The target is a bacterial plasmid stabilization protein, or possibly one domain of it. The site spans a helix near its amino terminus, a central loop, and a short helix with flanking loops near its carboxyl terminus.

Target sequence: MKKVIFLPQAEQEMNQAAIFYDKHRQGLGREFLSMIKKGTDAISINPISYPIQRNGIRRILVGRFPYGIMYCDEEEQIVVIAVMHLHRAPDYWIHRVSEQASEYR

Starting antibody Fv: VH: EVQLVESGGGLVKPGGSLKLSCTASGFTFRKYNMSWVRQTPEKRLEWVAFINAKGDLTYYPDTVKGRFTISRDNAENTLYLQMSSLKSEDTAIYYCARLRKSTFDYWGLGTTLTVSS VL: DIQMTQSPSSLSASLGGRVTITCKASQDIGKFVAWYQHKPGKGPRLLIHYADKLHPGIPSRFSGSGSGRDYSFSISNLEPEDVATYYCLQSLGPLSFGAGTKLELK

In silico complex, binder last:
């Protein structure tokens, strides 16, 4: 099973969504994070199982919420690029597509 | 040391076309995402094109989508911007910029495009 | 899309002094802010990234701070070479810049 790493922007989006859902109804943010966890567990087990959206960037849908987890399956790890609300522009995250794995010291 | 050198700017009439080039040195060009950013006469900075390291993923804001095409030649360490259907509002200094961690950490000196009738 | 409202549009200060420039984002951008210095005839120069992290090679008299929607950039011990236009950049969404702040010396 591959380690799943969140880009800081993806983590921010996840946290902001959880905060938004908690404001809507107490406990809903925890449900959202539980579904995120289920999504990341699924891609950790079988990262190639979910559809490519653009050039190696894949998406798994977050169950019961209008969100997707955008990720890249790298050699040693899986990188979550975005926790994306599905009504946003489909490529707003494009600049986050990372060269970071080749640049870590 | 990282160097980015733009070329190809000039004076073009509305509706015309021009291709900019940017030669990169001092780093492994093929490993980096790249962009074009322009500075308007009003001194505003605008992100106008993005291309990933491999060259197979691009992005354009709506203001230039369909008119501008970013490309790269990783064997020649060169970034390109093909511009067509040029408008007066495209008048700007165009910078080649390297992306790292979603920021522009190195920029060229710029090349000037003037679109005038 | 995310808008960055930068202020002031221009300012004037004395050598050795301190100035502060602000950017307010249209939404919480989680410290995904960079600050740039731009001089005519040169490319912009990265000073600060992730709101408060000094880019390598940049003097410590440059600093940044902020969170949420509100970010600040400061220059202490102003020197003649600090005359420039300064820009913030947000990188949470599609990259966008503040309108710039022109710094002049008195």
């Amino acid at each position: 099973m591959k380690k799943v790493i969140f880009l800081p922007q993806a983590e921010q989006e996840m946290n902001q969504a959880a905060i938004f859902y908690d404001k809507h109804r107490q406990g809903l943010g925890r449900e959202f994070l539980s579904m995120i966890k289920k999504g990341t567990d699924a891609i950790s087990i079988n990262p190639i199982s979910y559809p490519i959206q653009r050039n190696g960037i894949r998406r798994i849908l977050v169950g019961r919420f209008p969100y997707g987890i955008m990720y890249c399956d790298e050699e040693e790890q899986i990188v979550v690029i975005a926790v994306m609300h599905l009504h946003r522009a489909p490529d707003y995250w494009i600049h986050r597509v990372s060269e970071q794995a080749s640049e870590y010291r | 040391e990282v160097q980015l050198v733009e070329s190809g700017g000039g004076l073009v009439k509305p509706g015309g076309s021009l291709k900019l080039s940017c030669t990169a040195s001092g780093f492994t060009f093929r490993k980096y995402n790249m962009s074009w950013v322009r500075q308007t006469p009003e001194k505003r900075l605008e992100w106008v094109a993005f291309i990933n390291a491999k060259g197979d993923l691009t992005y354009y804001p709506d203001t230039v989508k369909g008119r501008f095409t970013i490309s790269r030649d990783n064997a020649e360490n060169t970034l390109y911007l093909q511009m067509s259907s040029l408008k007066s509002e495209d008048t700007a200094i165009y910078y080649c910029a390297r992306l790292r961690k979603s920021t522009f950490d190195y920029w060229g000196l710029g090349t000037t495009l003037t679109v005038s009738s | 899309d995310i808008q960055m409202t930068q202020s002031p549009s221009s300012l004037s200060a004395s050598l050795g002094g301190r100035v502060t420039i602000t950017c307010k984002a249209s939404q919480d951008i989680g410290k995904f802010v960079a600050w740039y210095q731009h001089k005519p005839g040169k490319g912009p120069r990265l000073l600060i990234h992730y709101a408060d992290k000094l880019h390598p090679g940049i003097p410590s008299r440059f600093s940044g701070s902020g969170s949420g929607r509100d970010y600040s950039f400061s220059i202490s011990n102003l020197e003649p070479e600090d005359v420039a236009t300064y820009y913030c950049l947000q990188s949470l969404g599609p990259l966008s810049f503040g309108a710039g702040t022109k710094l002049e010396l008195k």

Residues are numbered sequentially along each chain, not by an antibody convention. All structures and binding outcomes here are computed, not measured. Each design is compared with the parent sequence, the best found up to that point.

## Design 1: heavy-chain Y32G, light-chain F32Y

Heavy-chain Y32G with light-chain F32Y sharply lowers predicted affinity, leaving no reliable pose. Heavy-chain Tyr32 has no steady target contact, whereas light-chain Phe32 rests against target Pro8, Gln9 and Gln12. An added hydroxyl might crowd that helix, or glycine might loosen CDR-H1. The starting sequence remains the parent.

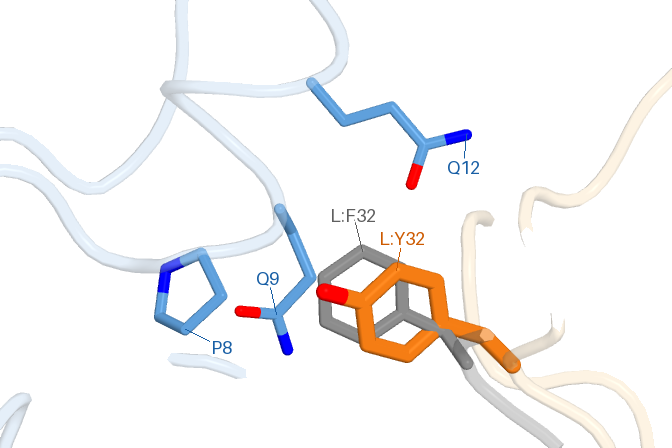
Light-chain F32Y beside target Pro8, Gln9 and Gln12, with the old side chain gray, the new one orange and target residues blue. Only one of the repeated predictions is pictured each time, with dashes for its possible hydrogen bonds; the description keeps to bonds found in a majority of the models.

## Design 2: heavy-chain Y32S, light-chain F32M

With heavy-chain Y32S and light-chain F32M, modelled binding comes out stronger. Light-chain Met32 keeps the contacts of phenylalanine, and heavy-chain Ser32 grazes target Glu99. Elsewhere, heavy-chain Leu99 meets target His95, light-chain Leu92 reaches target Gln12, and the light-chain Ser91 backbone hydrogen-bonds to target Gln9. Less bulky side chains may let the loops settle closer. Both edits enter the parent sequence.

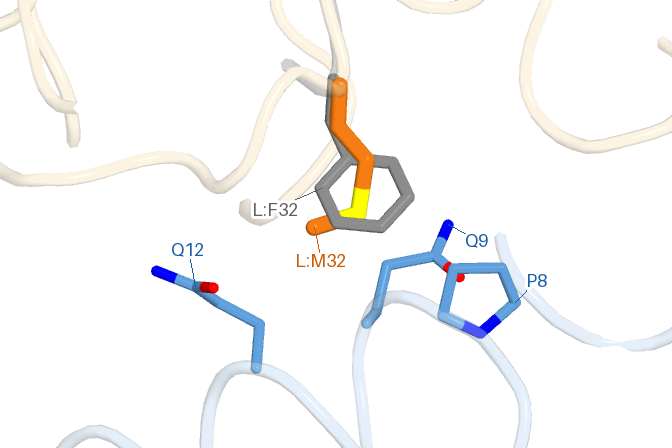
Light-chain F32M beside target Pro8, Gln9 and Gln12.

## Design 3: heavy-chain S102R, light-chain P94V

Heavy-chain S102R with light-chain P94V seems, in the model, to hurt binding severely, and no dependable pose emerges. In the parent sequence, heavy-chain Ser102 hydrogen-bonds to target Gln9, and light-chain Pro94 lies against target Tyr92. Arginine may be too long for the serine's space, though valine could also reshape CDR-L3. Neither is kept.

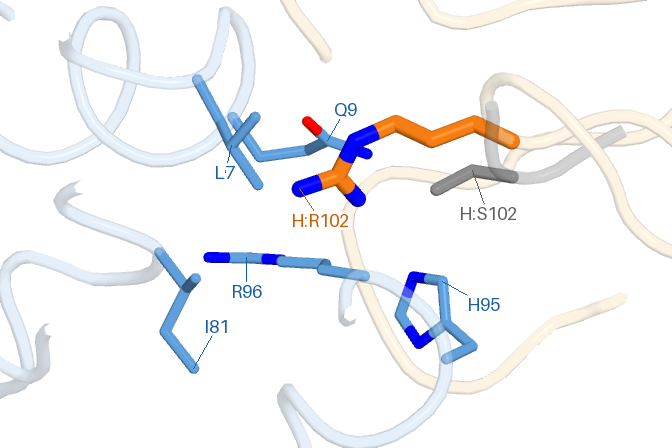
Heavy-chain S102R, laid onto the parent's pose, near target Gln9, His95 and Arg96.

## Design 4: heavy-chain N33W, light-chain L92K

According to the prediction, heavy-chain N33W with light-chain L92K makes the binder far worse at holding the target, with no trustworthy placement. Tryptophan replaces an asparagine that hydrogen-bonds to the target Val97 backbone. Lysine brings positive charge to a position whose backbone bonds to target Arg96. Bulk or repulsion could be responsible, and both edits are dropped.

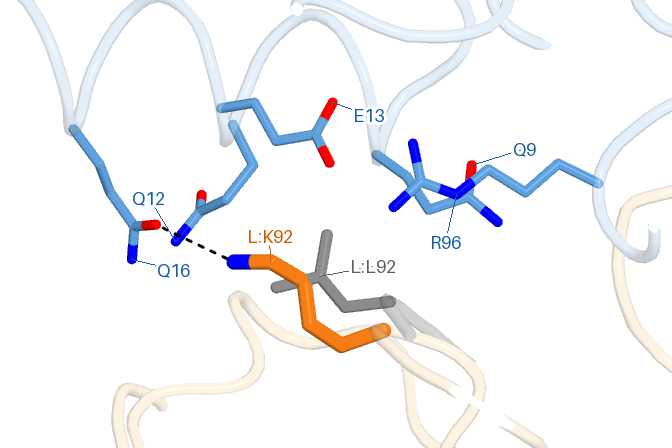
Light-chain L92K near target Gln9, Gln12 and Arg96.

## Design 5: light-chain S91N

With light-chain S91N in place, the binder is expected to bind about the same. Both residues hydrogen-bond to target Gln9 and His95 through their backbone, which probably explains why a modest side-chain change matters little. Serine stays.

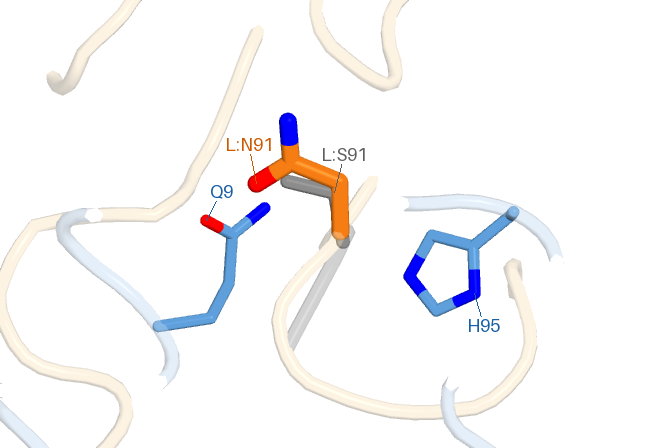
Light-chain S91N beside target Gln9 and His95.

## Design 6: heavy-chain L57I, light-chain H55Q

Heavy-chain L57I with light-chain H55Q lowers predicted affinity. Heavy-chain Leu57 fits among target Arg54, Asn55, Ile94 and Val97, but isoleucine misses Arg54 and Val97. Light-chain position 55 has no steady contact in either form, so the lost packing is the likelier cause. The parent sequence stands.

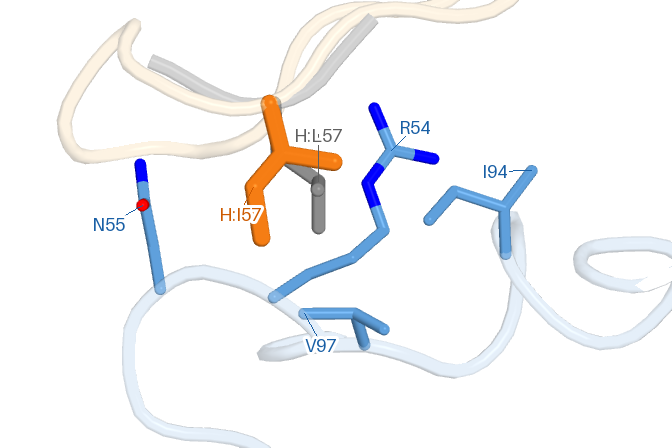
Heavy-chain L57I among target Arg54, Asn55, Ile94 and Val97.

## Design 7: heavy-chain N52D

With heavy-chain N52D, computed binding is about equal to that of the parent sequence. Asparagine only brushes target Val97, and aspartate adds a faint touch on target Ser102. The new charge apparently finds no strong partner, and the edit is not retained.

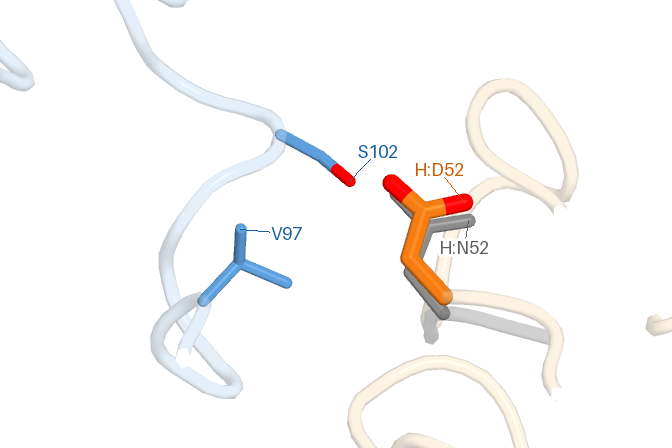
Heavy-chain N52D near target Val97 and Ser102.

## Design 8: light-chain M32S and L92F

Light-chain M32S with L92F appears neutral for predicted binding. Serine gives up methionine's packing on the amino-terminal helix and only grazes target Gln9. However, light-chain Phe92 keeps leucine's contacts and extends to target Glu13, while light-chain Tyr50 meets target Pro8. Gains and losses may cancel, and neither edit is carried forward.

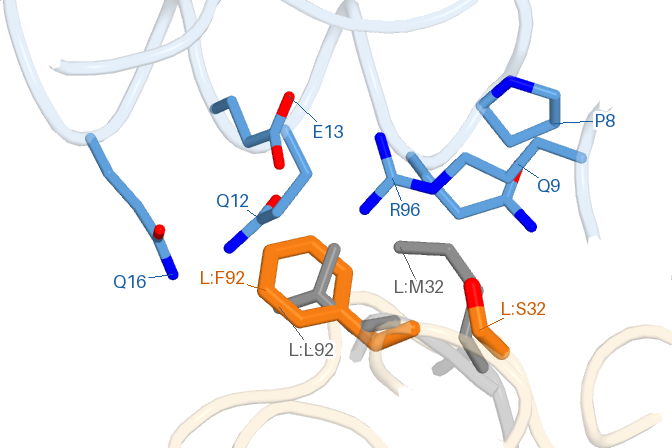
Light-chain L92F and M32S near target Pro8, Gln9, Gln12 and Glu13.

## Design 9: heavy-chain S102G

The model finds that heavy-chain S102G makes the binder worse at holding the target. The hydrogen bond to target Gln9 disappears, and glycine makes no lasting contact. This lone edit suggests that the serine hydroxyl contributes, although added CDR-H3 flexibility may also matter. Serine is retained.

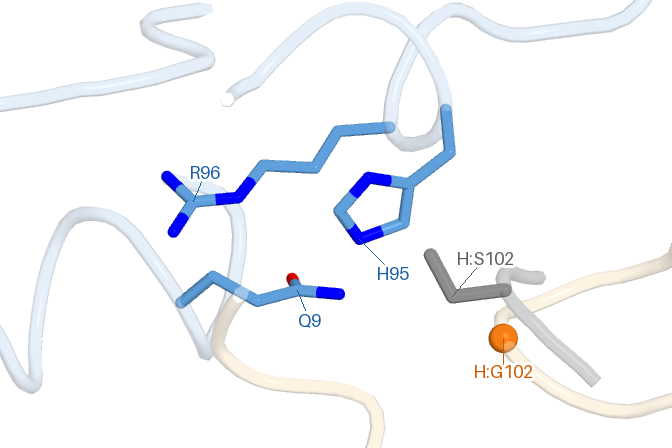
Heavy-chain S102G near target Gln9, His95 and Arg96.

## Design 10: heavy-chain L99R

With heavy-chain L99R in place, the binder is predicted to bind far worse and has no credible pose. Leucine packs against target His95, which heavy-chain Trp47 and Phe50 and light-chain Leu95 also surround. A long, charged side chain probably cannot fit this largely nonpolar pocket, so leucine stays.

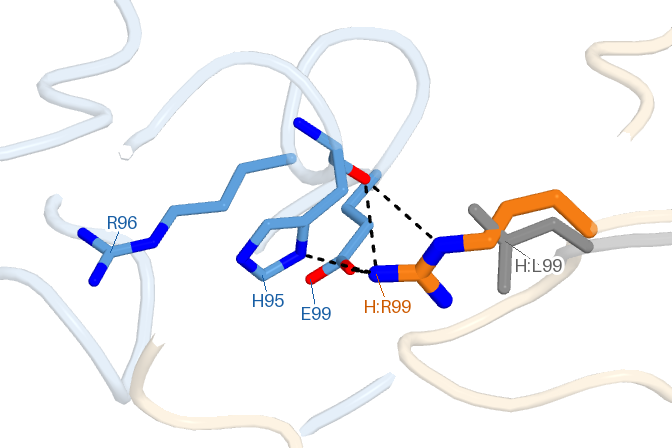
Heavy-chain L99R near target His95, Arg96 and Glu99.

## Design 11: light-chain D28N and M32L

Light-chain D28N with M32L raises predicted affinity. Light-chain Asn28 keeps the hydrogen bonds to target Gln12 and still packs on Gln16, but no longer hydrogen-bonds to it. Light-chain Leu32 covers target Pro8 and Gln9 and releases Gln12. These contacts do not explain the gain, and neither edit can be credited alone. Both join the parent sequence.

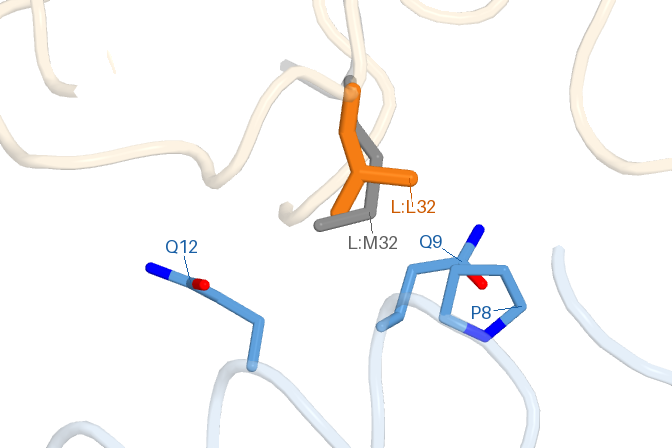
Light-chain M32L beside target Pro8, Gln9 and Gln12.

## Design 12: heavy-chain L57I

With heavy-chain L57I alone, modelled binding comes out weaker. Isoleucine touches target Asn55 and Ile94 but again loses Arg54 and Val97. This supports the reading of design 6: branching nearer the backbone seems to deny isoleucine the reach of leucine, which is kept.

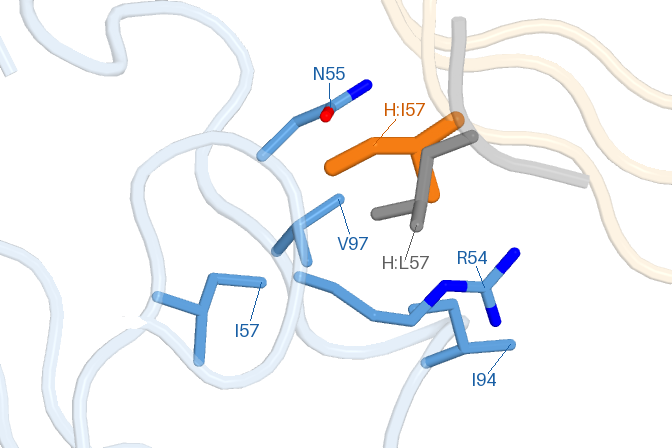
Heavy-chain L57I among target Arg54, Asn55, Ile94 and Val97.

## Design 13: heavy-chain K31R, light-chain L92I

Heavy-chain K31R with light-chain L92I seems to hurt computed binding. Heavy-chain Arg31 skims target Glu99 as lysine does, but loses a faint contact with Glu103. Light-chain Ile92 preserves leucine's contacts, yet light-chain Asn28 loses its backbone hydrogen bond to target Gln12. Isoleucine may nudge the neighboring CDR-L1, though the edits are not separated. Both are discarded.

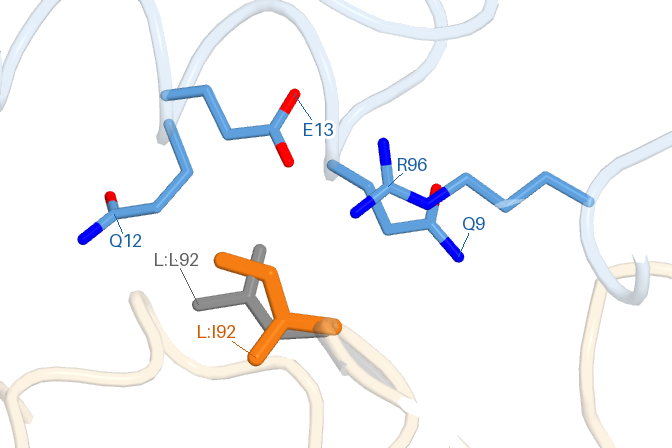
Light-chain L92I near target Gln9, Gln12 and Arg96.

## Design 14: light-chain P94Y

According to the prediction, light-chain P94Y makes the binder better at holding the target. Proline touches only target Tyr92, whereas tyrosine also covers Ala89 and Asp91 and hydrogen-bonds to the latter. Target His95 trades a hydrogen bond with the light-chain Ser91 backbone for one with heavy-chain Ser102. A broad ring with a polar tip appears to suit this mixed surface, and the edit enters the parent sequence.

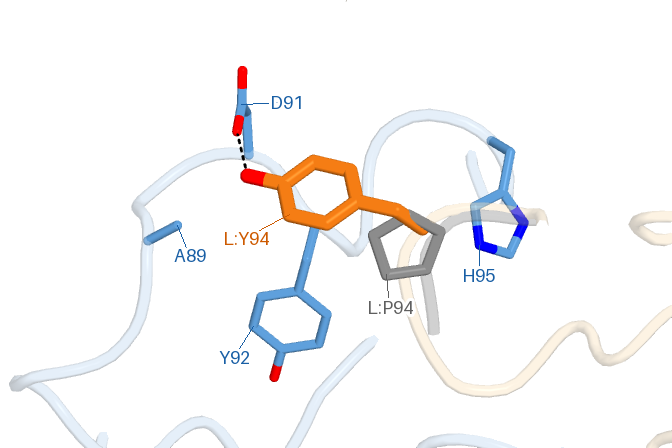
Light-chain P94Y beside target Ala89, Asp91 and Tyr92.

## Design 15: heavy-chain S32T and Y59E

With heavy-chain S32T and Y59E in place, the binder is expected to bind far worse, and its pose becomes uncertain. Heavy-chain Ser32 is peripheral, but Tyr59 lies against target Asp91 and Ile94. Glutamate removes that ring and would bring negative charge near the aspartate, making it the likelier cause. Neither edit is kept.

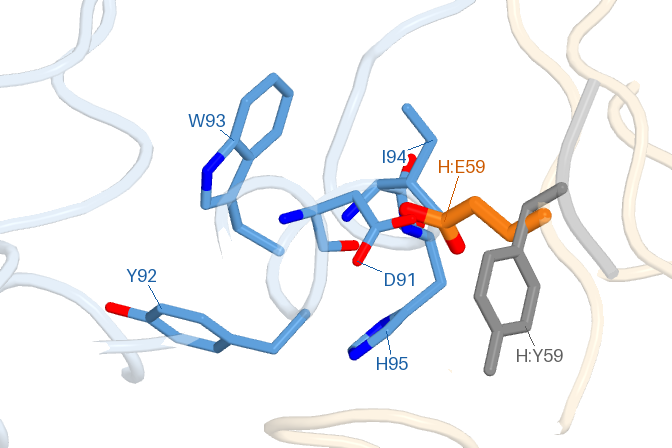
Heavy-chain Y59E, laid onto the parent's pose, near target Asp91 and Ile94.

## Design 16: heavy-chain K31T and S32F

Heavy-chain K31T with S32F leaves predicted affinity about unchanged. Heavy-chain Thr31 brushes target Glu99 and Gln100, and Phe32 makes no steady contact. Heavy-chain Asn33, Phe50 and Leu99 lose packing on target Glu99, Val97 and His95, respectively, without evident cost. This edge of CDR-H1 seems tolerant, and the parent sequence is unchanged.

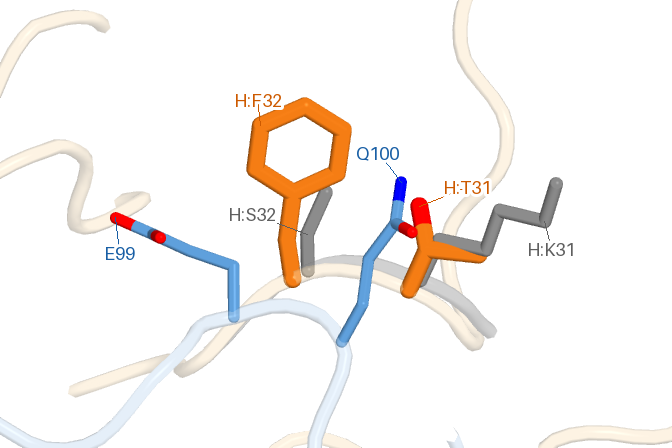
Heavy-chain K31T and S32F near target Glu99 and Gln100.

## Design 17: heavy-chain S32G, light-chain G93V

With heavy-chain S32G and light-chain G93V, modelled binding roughly matches the parent sequence. Valine packs on target Tyr92 and gives up glycine's backbone hydrogen bond to His95, which the backbones of light-chain Ser91 and Tyr94 now engage. Other nearby contacts come and go, suggesting an even exchange. Heavy-chain Gly32 grazes target Glu99 like serine, and its tolerance here casts suspicion on light-chain F32Y in design 1, albeit in a different background. Neither edit is adopted.

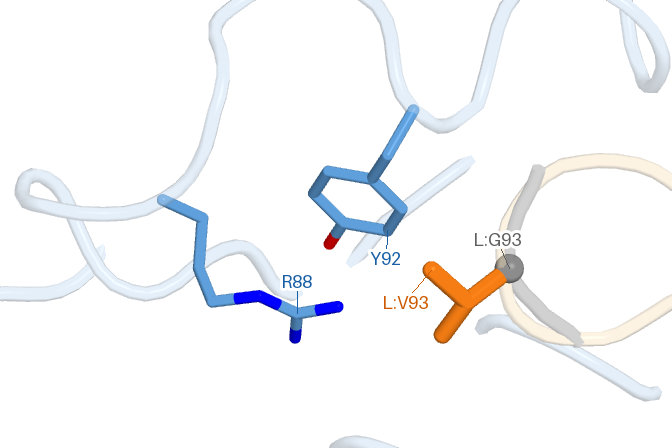
Light-chain G93V near target Arg88 and Tyr92.

## The resulting binder and its target

Design 14 is the best overall, carrying heavy-chain Y32S and light-chain D28N, F32L and P94Y. It is predicted to bind far better than the starting antibody, with a confidently modelled interface.

Final sequence: VH: EVQLVESGGGLVKPGGSLKLSCTASGFTFRKSNMSWVRQTPEKRLEWVAFINAKGDLTYYPDTVKGRFTISRDNAENTLYLQMSSLKSEDTAIYYCARLRKSTFDYWGLGTTLTVSS VL: DIQMTQSPSSLSASLGGRVTITCKASQNIGKLVAWYQHKPGKGPRLLIHYADKLHPGIPSRFSGSGSGRDYSFSISNLEPEDVATYYCLQSLGYLSFGAGTKLELK

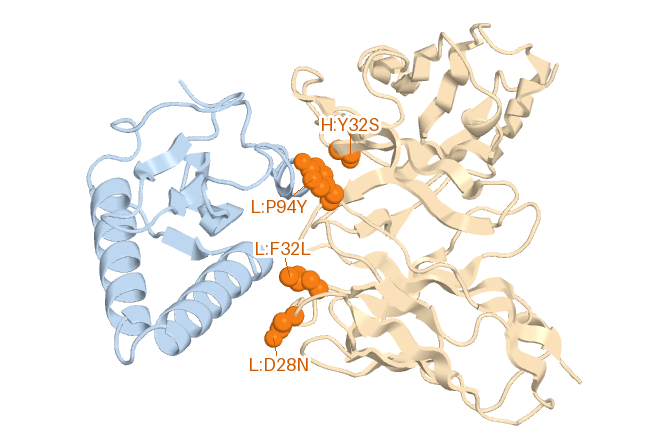
The final complex, with the target pale blue, the binder pale orange and side chains that differ from the start as orange spheres.

The predictions favor aromatic and aliphatic packing around target Ile94, His95 and Val97, supplied by heavy-chain Trp47, Phe50, Leu57, Tyr59 and Leu99 and light-chain Leu95. Small polar side chains accompany it: heavy-chain Asn33 bonds to the target Val97 backbone, and heavy-chain Ser102 to target Gln9 and His95. Light-chain Tyr94 adds packing and a hydrogen bond at target Asp91. Along the amino-terminal helix, the favored combination is light-chain Asn28 with leucines at light-chain positions 32 and 92. Backbone hydrogen bonds from CDR-H2 and CDR-L3 complete the interface.

The predictions most clearly disfavor arginine at heavy-chain position 99, isoleucine at 57 and glycine at 102. On the weaker evidence of paired edits, they also argue against heavy-chain Trp33, Glu59 and Arg102 and light-chain Tyr32, Lys92 and Ile92.